User: How can a nanobody grip a surface where exposed strands mix small polar and hydrophobic side chains, beside acidic residues and a glycine-rich loop that offers mostly backbone? The target is Hcp, a type VI secretion system tube protein from a Pyrinomonadaceae bacterium.

Target sequence: MADAFLKIEGGPDGESTDGAHPSWMEILSFSWGVSQQTAGSVSSQGSLSASRADFQNFSFSKLMDKASSVLLQDCASGKHYGKATVQMHRAGETKELYQEYVFTDVMLTNYSIGGSEGGGIPVESATFAYGKVEWKYIPTKVAGGKGTGEVPGSWDLTKNAKS

Starting nanobody: QVQLQESGGGLVQAGGSLRLTCALSERILSNMRLGWFRQPPGKEREFVASLYVTPDRTHYTDSVKGRFTISRDNAENTLYLQMNSLKTEDTAVYYCAATILDPNSPDTKFKYWGQGTQVTVSS

The predicted pose of the binder on its target:
């Protein structure tokens, strides 16, 4: 599994010391996706039709760090952020970036924290909503090649359309 | 359904060293938390050490800090506990444990457990 990092513009710094992600938040796990509902009845033509795409909020877990107090406060107050960026890197020495998400018009909708048997630094779970998302997959580079072949996508939730 | 199997226990004299091994039935995933617990004779099971696979962060109970080291080998799907400077108080059945973290919950409670291996430290 590759390393994952989160940065929220105008939000708190984390404690990452990674050279490419100084002060980013380190993510342990995340969940995100989209579903499409179809019309509830078969038309006279016998086919299904699309309705509105349902994009999930972005959920993630991390260890408690210096960002935690600010995330709690900002969730409670309903603070809006302009942008949040998630970057995922391949395991190994090169740690190449392979997936990026950029979320626009971001607001935390959940923050929770837990501990369990065995002590250690608490784990926290947080979720944010957004108005727009852009994603891209970056294939492994071949020797001498450039970062060509990126596979991008986007969705503007306020327009129910790609952007 | 992660299955765990400990090995490497045995009898050792105080001051000695022992390395416990825990084989996992599946790949060690980046979103796992792994750990070691022990149950001394006549006492409840207690925490010894844990790690988050990513970002490879470890934690130890105070009584073993500086003497025990938790580590893993992803290629071998194996968790280790290196126990140095052993004391008679370290005598216990040692268990390895694992859980898969859920981004929608802060719950880190260990869900999967091995059968245990006996470590006996003689004076």
């Amino acid at each position: 599994m590759a390393d994952a990092f989160l940065k929220i513009e105008g939000g708190p710094d984390g404690e990452s010391t990674d050279g490419a992600h100084p002060s980013w938040m380190e993510i342990l796990s995340f969940s995100w996706g989209v579903s499409q509902q179809t019309a509830g009845s078969v038309s006279s033509q016998g086919s299904l039709s699309a309705s509105r795409a349902d994009f999930q909020n972005f959920s993630f877990s991390k260890l408690m760090d210096k960002a935690s107090s600010v995330l709690l406060q900002d969730c409670a107050s309903g603070k809006h952020y302009g942008k949040a960026t998630v970057q995922m890197h391949r395991a190994g020495e090169t740690k190449e970036l392979y997936q990026e998400y950029v979320f626009t018009d971001v607001m935390l909708t959940n923050y929770s924290i837990g501990g369990s048997e065995g002590g250690g630094i608490p784990v926290e779970s947080a979720t944010f909503a957004y108005g727009k998302v852009e994603w891209k997959y970056i294939p492994t580079k071949v020797a001498g090649g450039k970062g060509t072949g990126e596979v991008p996508g986007s969705w503007d939730l306020t327009k129910n359309a790609k952007s | 359904q992660v299955q765990l199997q400990e090995s490497g226990g045995g009898l050792v004299q105080a001051g000695g060293s022992l390395r416990l091994t825990c084989a996992l039935s599946e790949r060690i995933l980046s979103n796992m938390r792994l750990g070691w617990f022990r149950q001394p004779p006549g006492k409840e099971r207690e925490f010894v050490a844990s790690l988050y696979v990513t970002p490879d962060r470890t934690h130890y109970t105070d009584s073993v800090k500086g003497r025990f080291t938790i580590s893993r080998d992803n290629a071998e799907n194996t968790l280790y506990l290196q126990m140095n400077s052993l004391k008679t108080e370290d005598t216990a059945v040692y268990y390895c444990a694992a859980t898969i973290l859920d981004p929608n919950s802060p719950d880190t409670k260990f869900k999967y457990w091995g059968q245990g291996t006996q470590v006996t430290v003689s004076s």

Reply: It has to pair polar groups and cover nonpolar ones in the same pose. All structures and binding effects here are computed, not measured. Numbering runs sequentially along each chain, without an antibody scheme. The starting nanobody, which the predictions cannot place reliably, is the reference until a design improves on it.

User: What does Arg33→Glu do in the nanobody's CDR1?

Reply: It is predicted to be harmful. The charge reverses, but neither version docks convincingly, so no contact explains the loss.

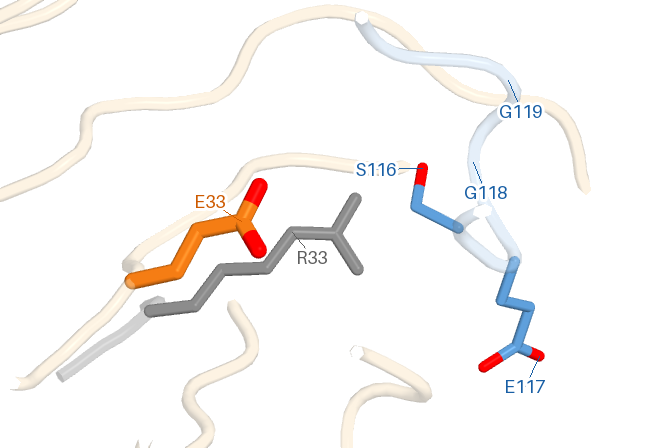
Arg33→Glu near target Ser116 to Gly119, with the old side chain gray, the new one orange and target residues blue. In every panel, a dashed line is a polar contact in that particular model; the discussion ignores those that don't recur across predictions.

User: And Asn31→Glu in the same loop?

Reply: This looks harmless, with about the same predicted affinity. The pose remains unsettled with either amide or acid, and the reference stays.

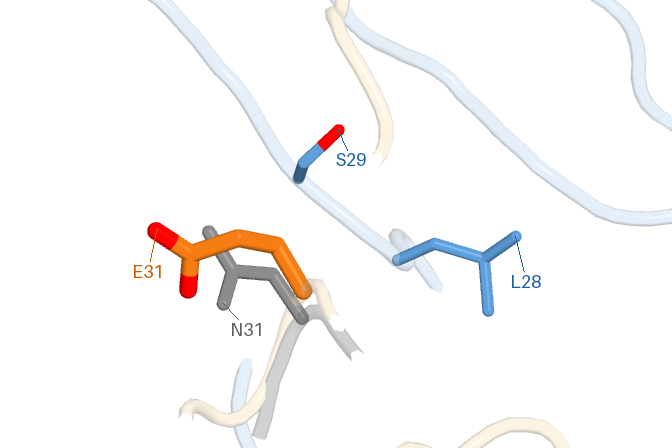
Asn31→Glu with target Leu28 and Ser29.

User: What about Thr108→Leu in CDR3?

Reply: Affinity is expected to fall. Leucine adds bulk and removes a hydroxyl, though without a dependable pose neither can be blamed.

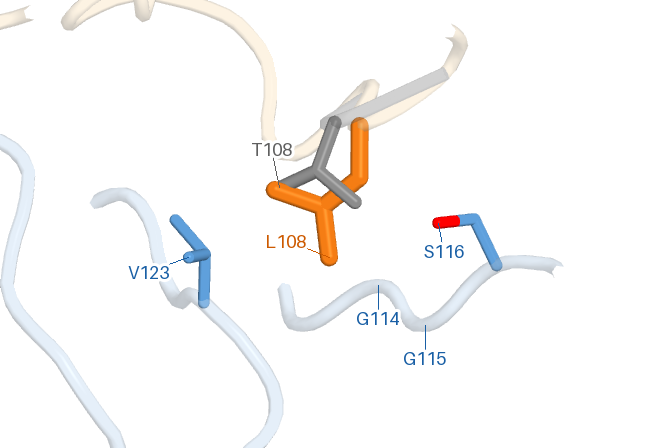
Thr108→Leu with target Gly114, Gly115, Ser116 and Val123.

User: How does Pro103→Met, also in CDR3, fare?

Reply: The prediction is that it does harm. Losing proline's ring may loosen the loop, but there is no trustworthy complex to check that against.

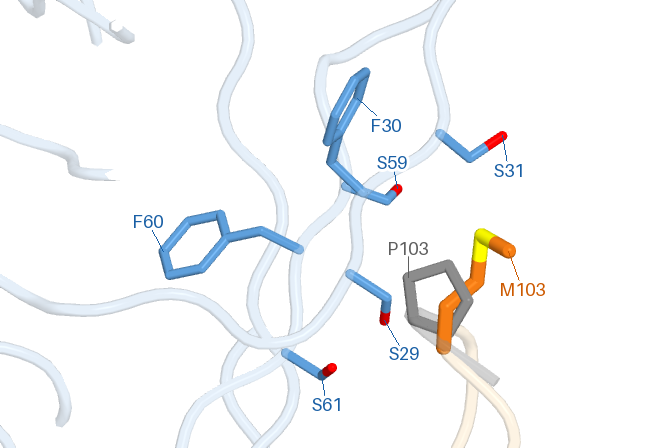
Pro103→Met with target Ser29 to Ser31 and Ser59 to Ser61.

User: Back in CDR1, what of Ser30→Leu?

Reply: It is expected to reduce affinity. A small hydrogen-bonding side chain becomes a greasy one, and placement stays uncertain.

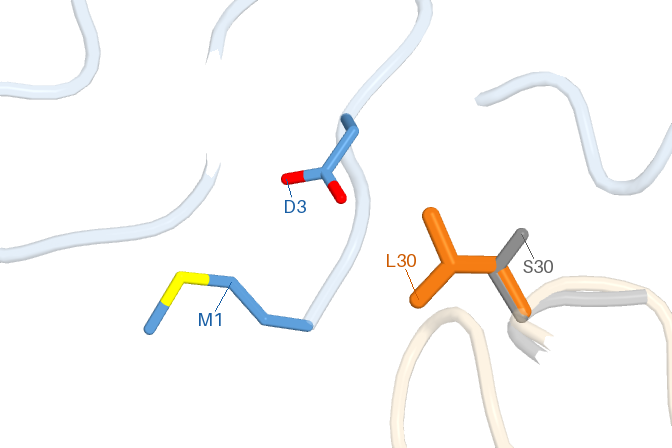
Ser30→Leu with target Met1 and Asp3.

User: What happens with Tyr52→Lys in CDR2?

Reply: Harm is predicted. A flexible cation replaces an aromatic ring, with no reliable contacts to compare.

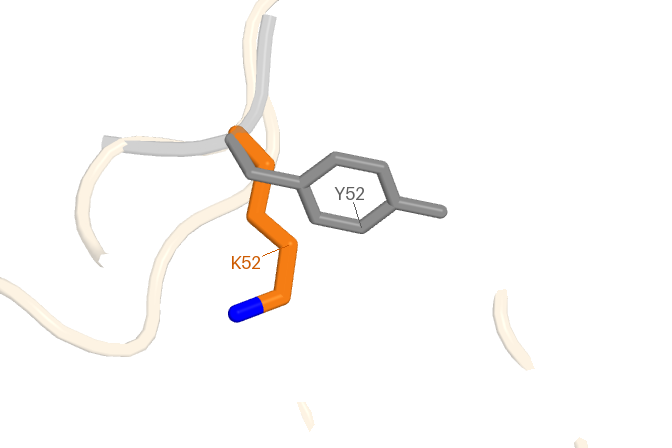
Tyr52→Lys, with the old binder laid onto the new pose.

User: And the opposite charge, Tyr52→Asp?

Reply: That too is expected to reduce affinity, again without a settled pose. Since both charges lose, the ring itself may matter. The starting sequence remains the reference.

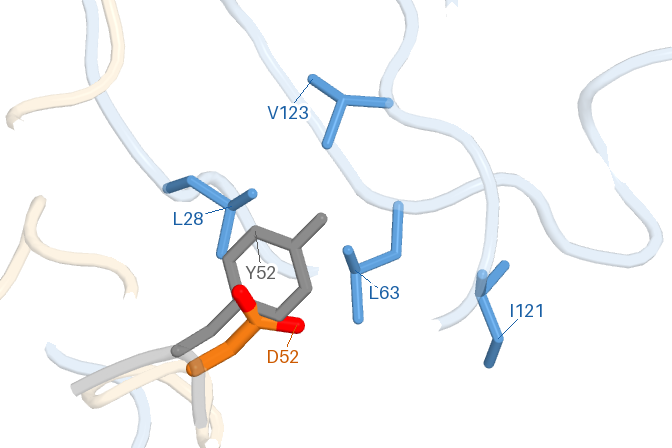
Tyr52→Asp with target Leu28, Leu63, Ile121 and Val123.

User: What does Pro106→Val do in CDR3?

Reply: It is predicted to be helpful, and a credible pose emerges. Val106 lies against target Ser112, Ile113, Gly114, Glu124 and Ser125. Its compact, branched side chain plausibly fits the shallow strand surface around the glycine, and removing proline may also let the loop settle. This design becomes the reference.

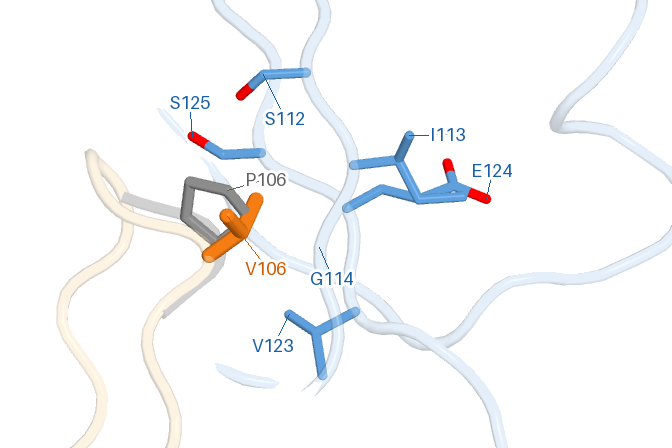
Pro106→Val with target Ser112 to Gly114 and Val123 to Ser125.

User: On that background, what about His59→Gly in CDR2?

Reply: Expected affinity drops, and the pose becomes uncertain again. In the reference, His59 rests on target Gly119 and Gly120. Glycines leave backbone exposed for a flat ring to cover, so removing the ring probably costs a useful support.

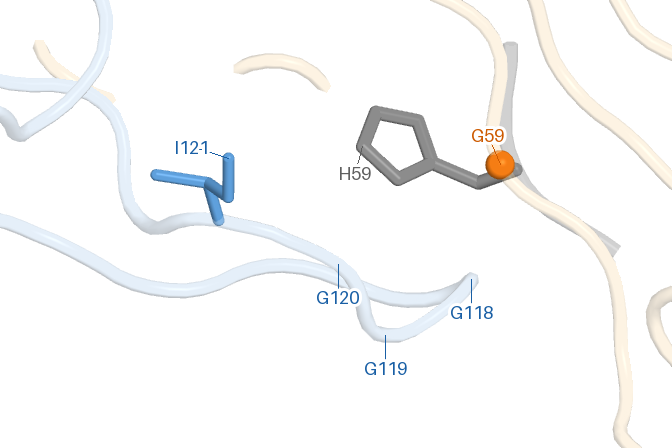
His59→Gly with target Gly118 to Ile121.

User: Suppose Arg33→Tyr in CDR1 comes with Leu101→Ala in CDR3?

Reply: Together they are predicted to be harmful. Arg33 donates a hydrogen bond to the backbone of target Glu117, and Leu101 touches target Leu28. The variant has no dependable pose. Losing either the long donor or the hydrophobic bulk could be responsible.

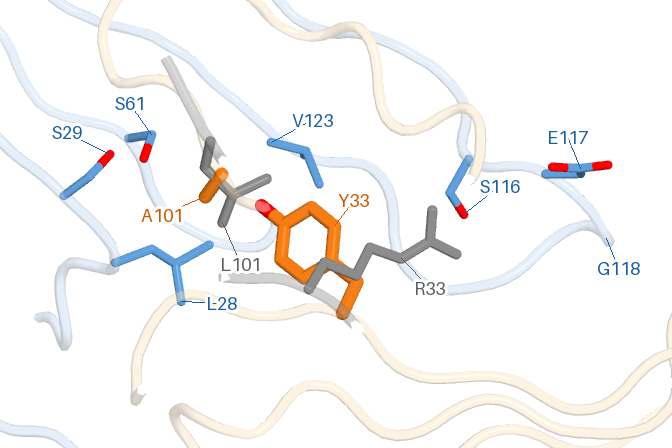
Arg33→Tyr and Leu101→Ala with target residues including Leu28, Glu117 and Val123.

User: And Ser105→Gln in CDR3?

Reply: It is expected to reduce affinity. Both side chains only graze target Ser125, so the contacts do not explain why.

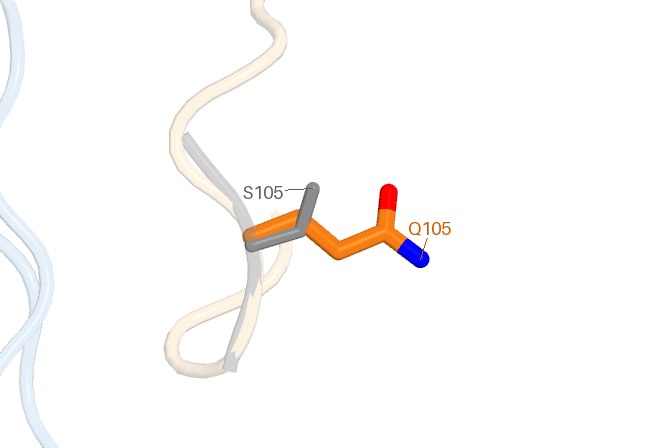
Ser105→Gln, with no target residue close enough to be drawn.

User: What about Leu101→Met?

Reply: This substitution is expected to enhance affinity. The side chain's contact shifts from target Leu28 to Val123. Elsewhere, nanobody Arg33 gains a hydrogen bond to target Ser116, and nanobody Thr108 gains one to the backbone of Glu117. Unbranched, flexible methionine may fit this hydrophobic patch in a way that lets the binder sit closer to the target loop. The new reference carries Met101 and Val106.

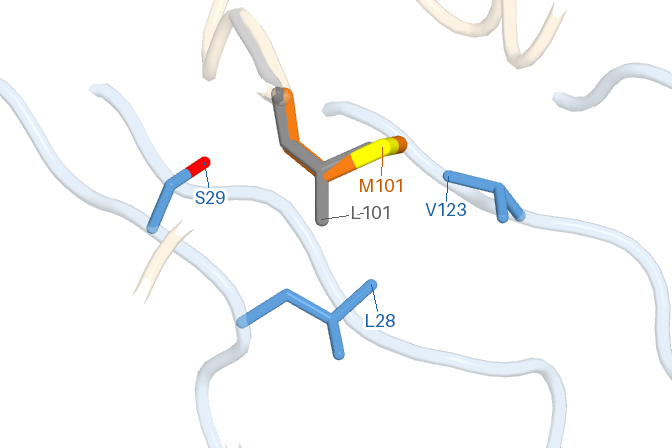
Leu101→Met with target Leu28, Ser29 and Val123.

User: How about Met101→Phe with Lys109→Thr, both in CDR3?

Reply: The pair is predicted to be harmful. Phe101 reaches both target Leu28 and Val123, but nanobody Tyr52 loses those same partners, and nanobody Arg57 leaves target Leu63. Instead, Tyr52 hydrogen-bonds to the backbone of target Ile121, and Arg57 leans on that residue. The rigid phenyl ring may be crowding Tyr52 out. Position 109 only brushes target Glu117 either way, though its lost positive charge could also contribute.

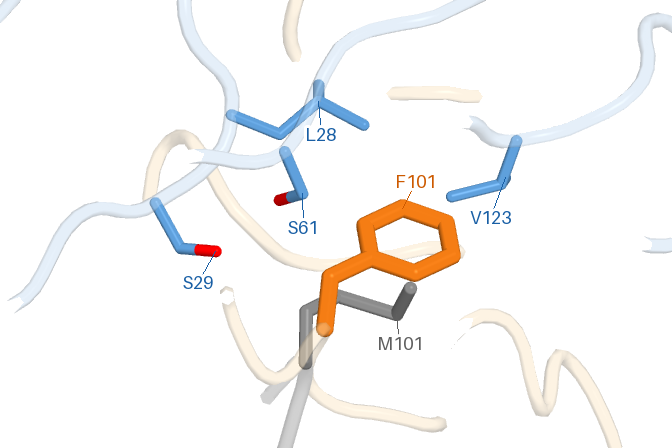
Met101→Phe with target Leu28, Ser29, Ser61 and Val123.

User: What do Thr54→Phe and Asp56→Tyr do together in CDR2?

Reply: They are expected to enhance affinity greatly. Thr54 touches target Ala2, whereas Phe54 spreads over Asp3, Phe5 and Glu26. Asp56 skims target Met1, and Tyr56 has no lasting partner. Nanobody Ser30 also gains a hydrogen bond to target Asp3, and Arg57 gains contact with Ile121.

Aromatic packing at 54 is a plausible explanation, but removing a negative charge at 56 could also help near this acidic region, and no design separates the two. Both enter the reference.

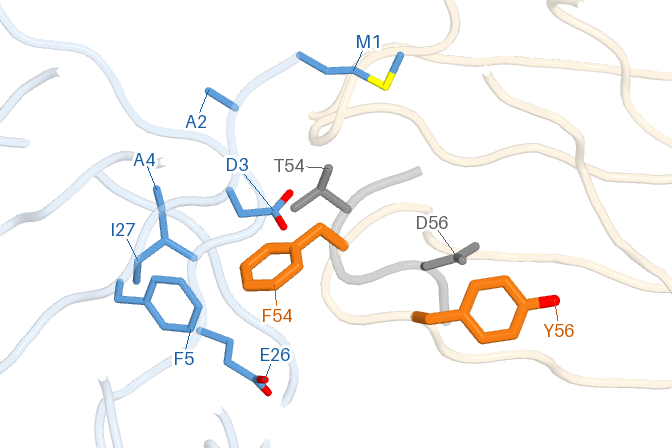
Thr54→Phe and Asp56→Tyr with target Met1 to Phe5, Glu26 and Ile27.

User: What about Phe54→Lys in CDR2 with Pro103→Asp in CDR3?

Reply: This is predicted to be very harmful, and no reliable pose survives. In the reference, Phe54 covers target Asp3, Phe5 and Glu26. Pro103 nestles against target Ser29, Phe30, Ser31, Ser59 and Phe60, while its backbone hydrogen-bonds to Ser125. Charged groups are costly to strip of water and may suit these packed positions poorly, although the damage cannot be divided between them.

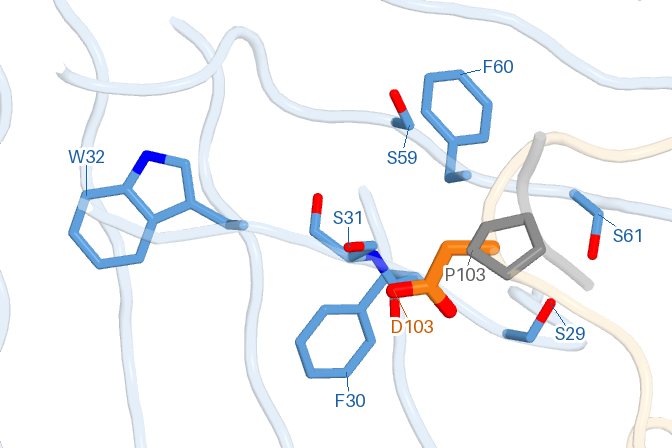
Pro103→Asp, laid onto the earlier design's pose, with target Ser29 to Trp32 and Ser59 to Ser61.

User: Which design is best overall?

Reply: The one combining Thr54→Phe, Asp56→Tyr, Leu101→Met and Pro106→Val. Its predicted binding is far better than the start's, and its modelled interface is confident.

Final nanobody: QVQLQESGGGLVQAGGSLRLTCALSERILSNMRLGWFRQPPGKEREFVASLYVFPYRTHYTDSVKGRFTISRDNAENTLYLQMNSLKTEDTAVYYCAATIMDPNSVDTKFKYWGQGTQVTVSS

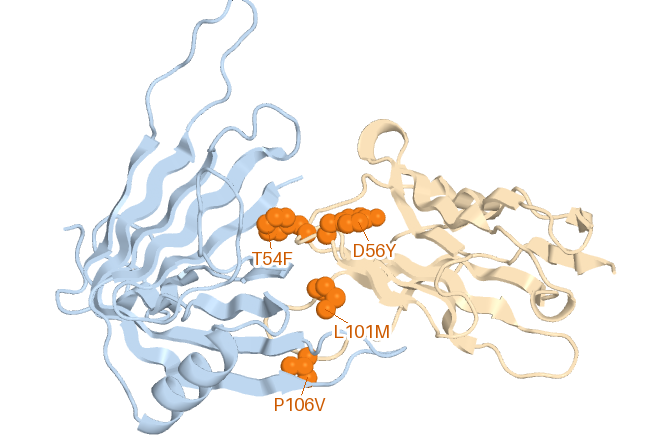
The final complex, with the target pale blue, the binder pale orange and side chains that differ from the start as orange spheres.

User: So what does this target want from a binder?

Reply: The predictions favor fitted nonpolar side chains over the strands. That means compact valine at binder position 106, proline at 103, and flexible methionine at 101, leaving room for Tyr52 on target Leu28, Leu63 and Val123. Phenylalanine at 54 beside target Phe5 is favored in company with Tyr56.

Along the glycine-rich loop, they favor backbone partners: binder Arg33, Thr108 and the main chain of Phe110 hydrogen-bond to Glu117, and His59 to Gly118 and Gly120, while framework Phe47 covers Gly118. Polar pairs complete the site, with binder Ser30 meeting target Asp3, Asn104 meeting Ser59, and Arg57 forming a salt bridge with Glu26.

They disfavor charge at 52, an acid at 33, leucine at 30 or 108, and methionine at 103, although those results lack reliable poses. Glycine at 59 and glutamine at 105 also fare poorly. From paired substitutions alone, they caution against alanine or phenylalanine at 101 and against charges at 54 and 103.